Side-chain swaps in a minibinder against spermine/spermidine acetyltransferase

The starting design was a helical minibinder of 64 residues, modelled with its second and third helices lying against a spermine/spermidine acetyltransferase from the Terrabacteria group. All structures and binding outcomes described here were computed, and none was measured.

Target sequence: MNESSDGTAAVHLRRITADNVYRVCTLSDTLSADQRGMVADNGISLAEAHFADAAWYRAVYLGEEPIGFLLLDLGMDPDEPGVSLWRFMIAGPHQGRGYGRRVLETVVEHLRARGTTSLYTSYGQGPGSPEGFYRSLGFEPTGELVEDEIEAVLRW

Starting sequence: VSDELDAQERQLEFLLREAEENGGPELYRRSLRRLLRSVRRQKRNGSSESAREEFDRQVDEDDR

Binder helix 2 presented a row of arginines to an acidic surface that included target D73, D77, E80 and E149. Helix 3 crossed target W56, L74 and H110, with its aspartates beside target R15 and R58. Each mutant was made from, and compared with, the best design so far, termed the incumbent. All swaps were in the binder.

1. V59Q replaced a helix 3 valine that rested against target W56 and H110. The mutant ranked lower and could not be placed reliably on the target. A longer, polar side chain probably suited this aromatic patch less well.

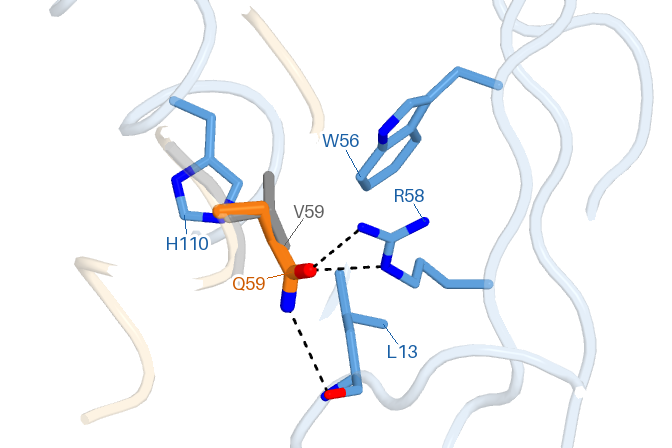
V59Q, with the old side chain in gray, the new one in orange and target L13, W56, R58 and H110 in blue. Throughout, dashed lines are the polar contacts of just the one model drawn; a bond that most other predictions lack is treated as absent in the text.

2. R37K and D56L were combined. On helix 2, R37 had paired with target E80; on helix 3, D56 had engaged target R15, W56 and R58. The pair was computed to be unfavorable. No dependable bound arrangement emerged, and neither swap could be blamed individually.

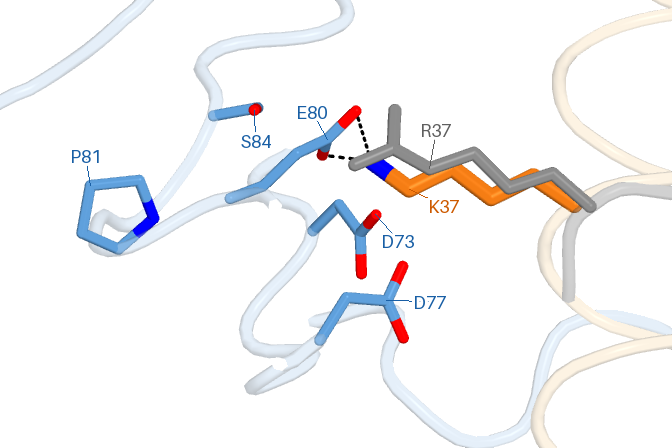
R37K beside target D77, E80 and P81.

3. R30K and R37M altered helix 2 arginines salt-bridged to target E149 and E80, respectively. They were predicted to be neutral together, and the incumbent stayed. K30 kept its bridge, while M37 lay against target W86 and binder S48 reached target M76. The added packing may have offset the lost charge pair.

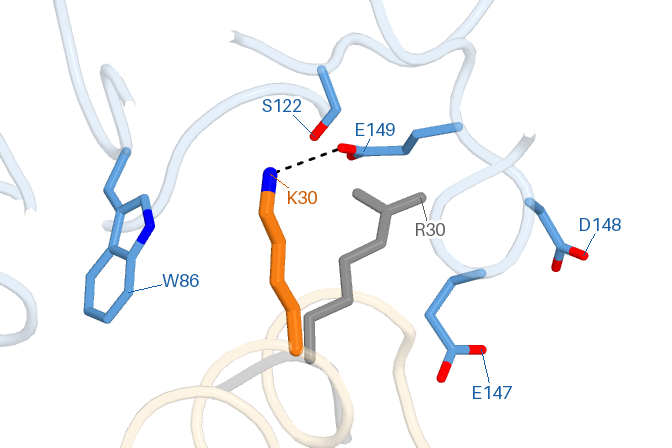
R30K with target W86, S122 and E149.

4. R30H and Q42E changed the arginine paired with target E149 and a helix 2 glutamine lying against target D53. This mutant ranked higher and became the incumbent. H30 contacted target E149 without a salt bridge, and E42 brought a like charge near target D53. Elsewhere, binder R34 gained a bridge to target D73 and binder L27 met target G37, while some packing was lost. The benefit may have come from this resettling, but belonged to neither swap with certainty.

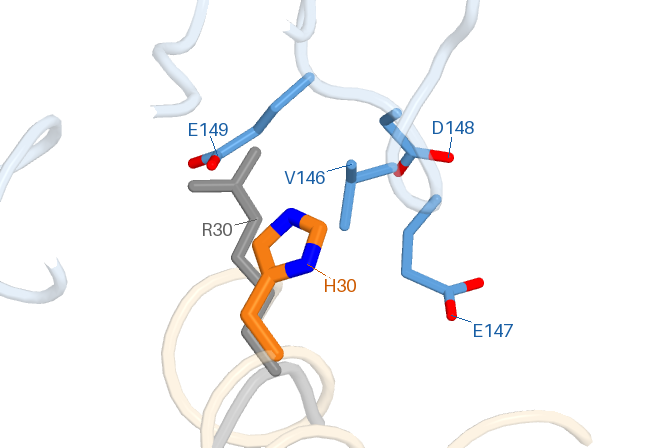
R30H near target V146, E147, D148 and E149.

5. E42H removed the negative charge next to target D53. It was predicted to be tolerated, without gain, and was not kept. H42 only grazed that aspartate; binder L35 regained target F51, but binder N45 lost its hydrogen bond to target D77. Repulsion at position 42 apparently cost little overall.

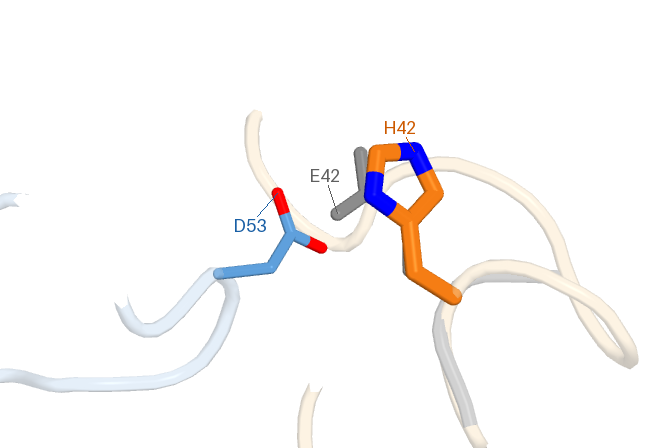
E42H beside target D53.

6. A51L enlarged a helix 3 alanine that scarcely reached target M76 and R114. The calculation favored the swap, and it was carried forward. L51 settled against target L74, plausibly burying more nonpolar surface. Farther away, binder R29 gained a salt bridge to target E147.

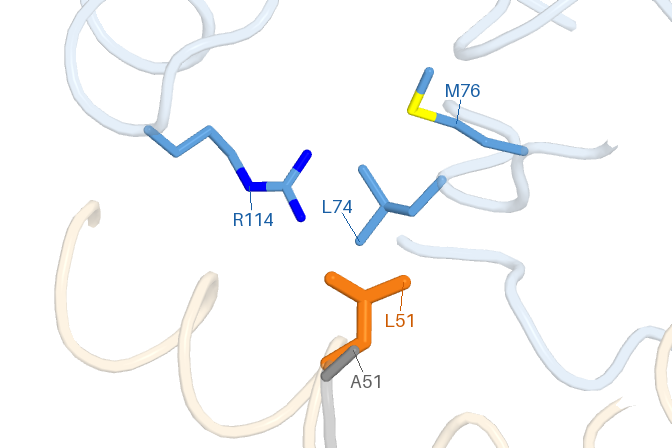
A51L with target L74, M76 and R114.

7. R37F put an aromatic ring in place of the arginine paired with target E80. It was predicted to be deleterious. F37 still touched the glutamate but could not balance its charge. Since methionine had been tolerated in mutant 3, a rigid ring beside the carboxylate may have mattered more than charge loss alone.

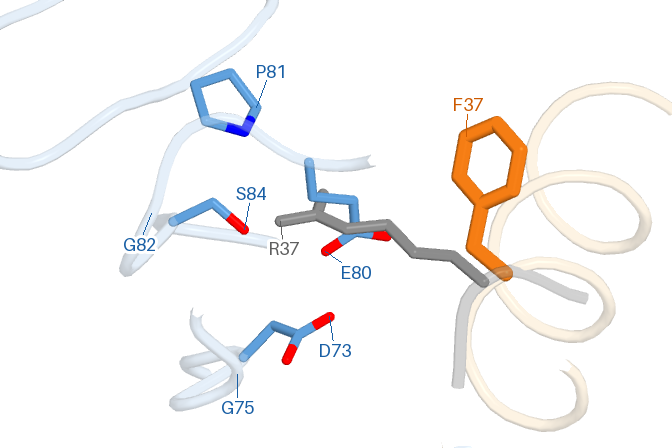
R37F near target D73, E80, P81 and S84.

8. L16N and R29N replaced a helix 1 leucine that skimmed target E147 and a helix 2 arginine bridged to target E147 and D148. The mutant ranked far lower, with no trustworthy placement. Lost charge pairing or asparagine's poor helix propensity could have contributed, but the swaps were not separated.

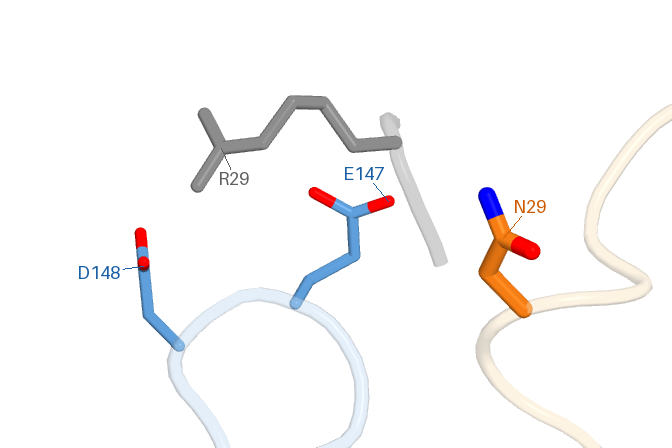
R29N, laid onto the earlier design's pose, with target E147 and D148.

9. L35N exchanged a helix 2 leucine seated on target F51 and A52. This was computed to be strongly unfavorable. N35 made only glancing contact with target E48 and W86, and binder H30, S31 and S38 also lost interactions. The small amide was probably a poor cover for this hydrophobic patch.

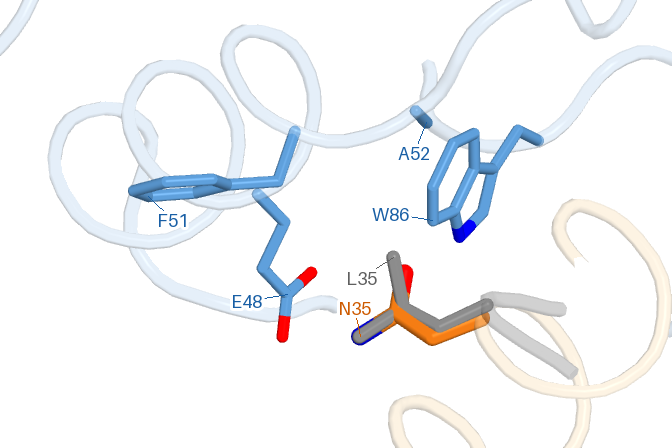
L35N among target E48, F51, A52 and W86.

10. L27R replaced a helix 2 leucine touching target V39. The ranking was essentially unchanged, so leucine remained. R27 hydrogen-bonded to the backbone of target R36, G37 and V39, but losses elsewhere, including the bridge from binder R37 to target E80, may have cancelled the gain.

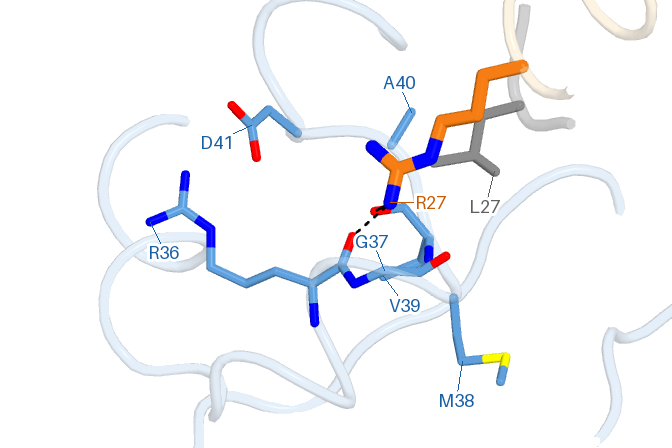
L27R alongside target R36, G37, V39 and A40.

11. F55Y added a hydroxyl to the helix 3 ring surrounded by target W56, L72, L74, H110, L111 and R114. The swap was disfavored by the calculation. Y55 kept the same neighbors, although binder L35 lost target A52. Burying a polar group in a largely nonpolar pocket was a likely cost.

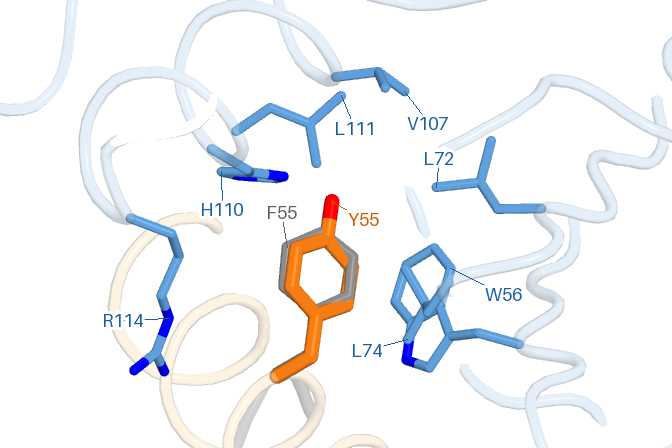
F55Y among target W56, L72, L74, H110, L111 and R114.

12. S38M and S48N changed serines in helix 2 and the following loop. Both had hydrogen-bonded to target D53, with S38 also against target A52 and S48 against target A54. The combination ranked lower. M38 gained packing, including on target W86, but lost its hydrogen bond; N48 kept only its backbone bond. Extra bulk seemingly did not repay the polar losses, which included the bridge from binder R29 to target E147.

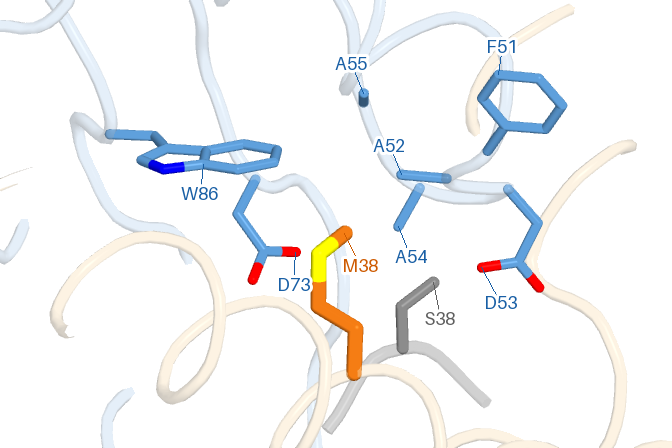
S38M with target A52, D53, A54, D73 and W86.

13. R29K and G46K altered the arginine paired with target E147 and D148 and a loop glycine at the fringe of target D53. Together they were predicted to be severely damaging, and the binding mode became uncertain. Lysine may have bridged the acids less well, or the loop may have needed glycine's flexibility.

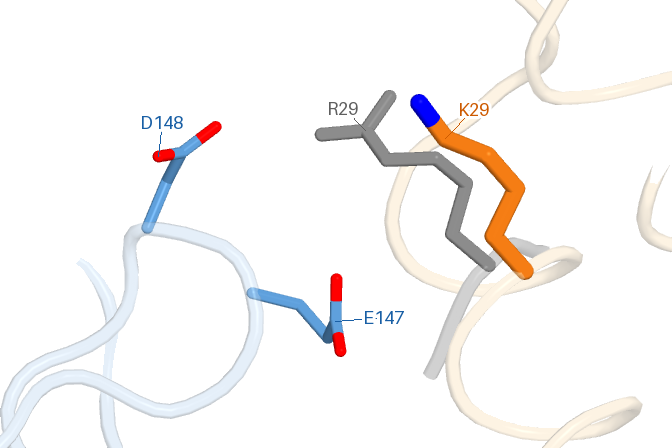
R29K beside target E147 and D148.

14. E20G removed a helix 1 glutamate close to the like-charged target E147. It was predicted to be neutral and was not retained. G20 had no persistent contact, while binder H30 gained a hydrogen bond to the target E147 backbone. Any relief of repulsion may have been balanced by a less stable helix.

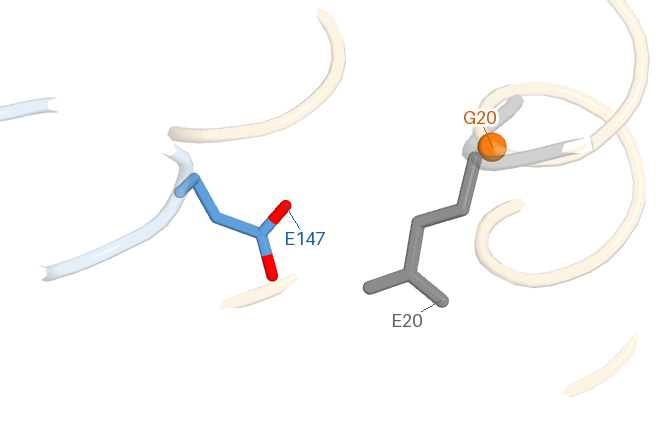
E20G near target E147.

15. R41Y replaced a helix 2 arginine that bridged to target D73 and lay over target G75. The result was computed to be unfavorable. Y41 spread across target G75, M76 and D77, but the bridge disappeared, as did packing elsewhere on the helix. This acidic region probably preferred a cation.

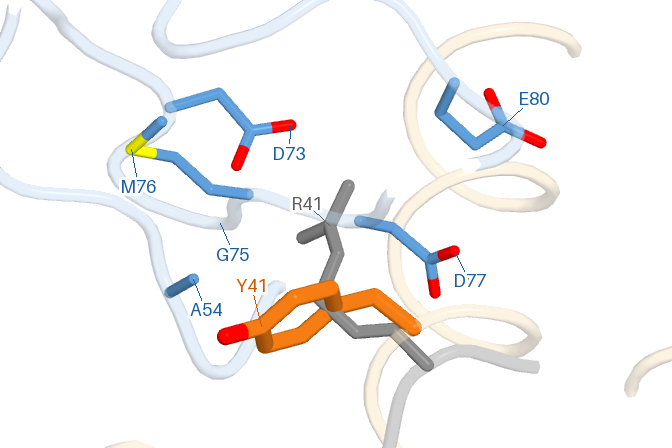
R41Y with target D73, G75, M76 and D77.

16. R33K and D56A changed a helix 2 arginine paired with target E147 and the aspartate bonded to target R15, W56 and R58. The mutant ranked level with the incumbent, which stayed. K33 preserved the bridge, whereas A56 hardly reached its former partners. The D56 bonds thus appeared dispensable here, perhaps because binder D60 served the same arginines.

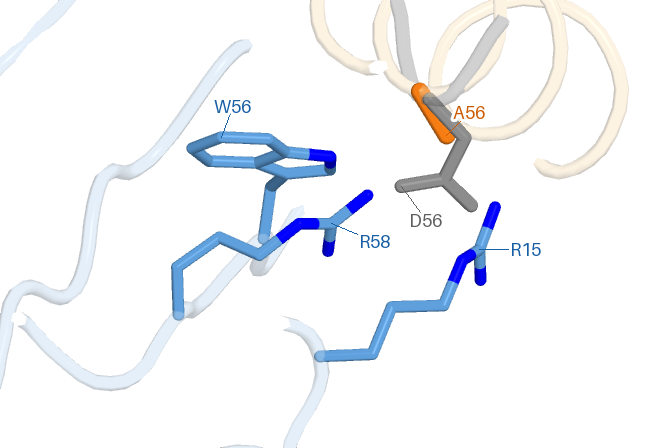
D56A beside target R15, W56 and R58.

17. R34V shortened a helix 2 arginine that bridged to target D73, hydrogen-bonded to target S84 and leaned on target W86. It was predicted to be highly deleterious, and no convincing complex was obtained. Valine presumably lacked both the reach and the charge for this site.

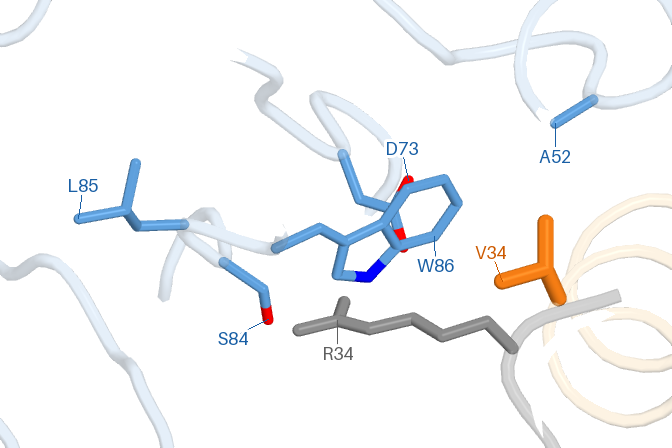
R34V among target D73, S84 and W86.

18. E26R reversed the charge of a helix 2 glutamate lying against target D148. Predicted to be advantageous, it entered the incumbent. R26 still touched that aspartate and added a salt bridge to target E149 and a hydrogen bond to the target G37 backbone. Better charge complementarity was the likely reason.

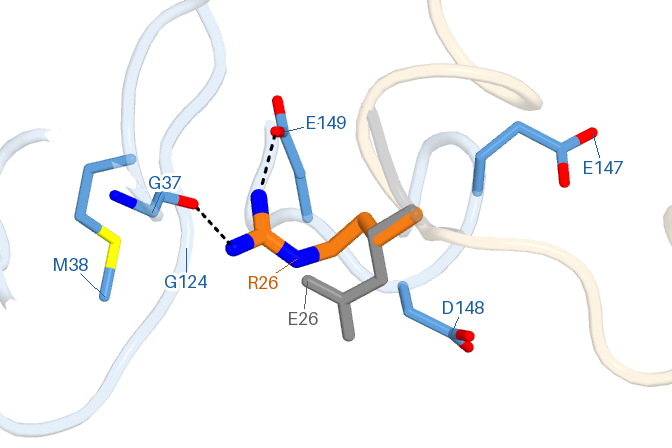
E26R with target G37, D148 and E149.

The best design overall was mutant 18, which carried E26R, R30H, Q42E and A51L. It ranked far higher than the start, and its interface was predicted with confidence.

Final sequence: VSDELDAQERQLEFLLREAEENGGPRLYRHSLRRLLRSVRREKRNGSSESLREEFDRQVDEDDR

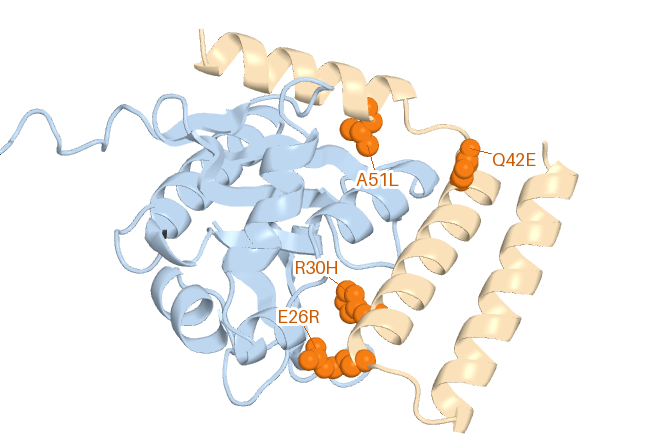
The final complex, with the target in pale blue, the binder in pale orange and side chains differing from the start as orange spheres.

For this target, the predictions favored a positively charged helix 2, with arginine at binder positions 34 and 41 facing target D73 and at position 26 facing target D148 and E149. Binder R29 also seemed worth keeping, although it was changed only in paired swaps. Nonpolar side chains were favored at binder L35 on target F51, binder L51 on target L74, and binder F55 and V59 against target W56 and H110. Binder H30 and E42 were favored as a pair, while positions 20, 27, 33 and 42 allowed alternatives, and position 56 accepted alanine alongside R33K. The predictions argued against polar groups at positions 35, 55 and 59, valine at 34, aromatic rings at 37 and 41, and enlarging the serines at 38 and 48 together.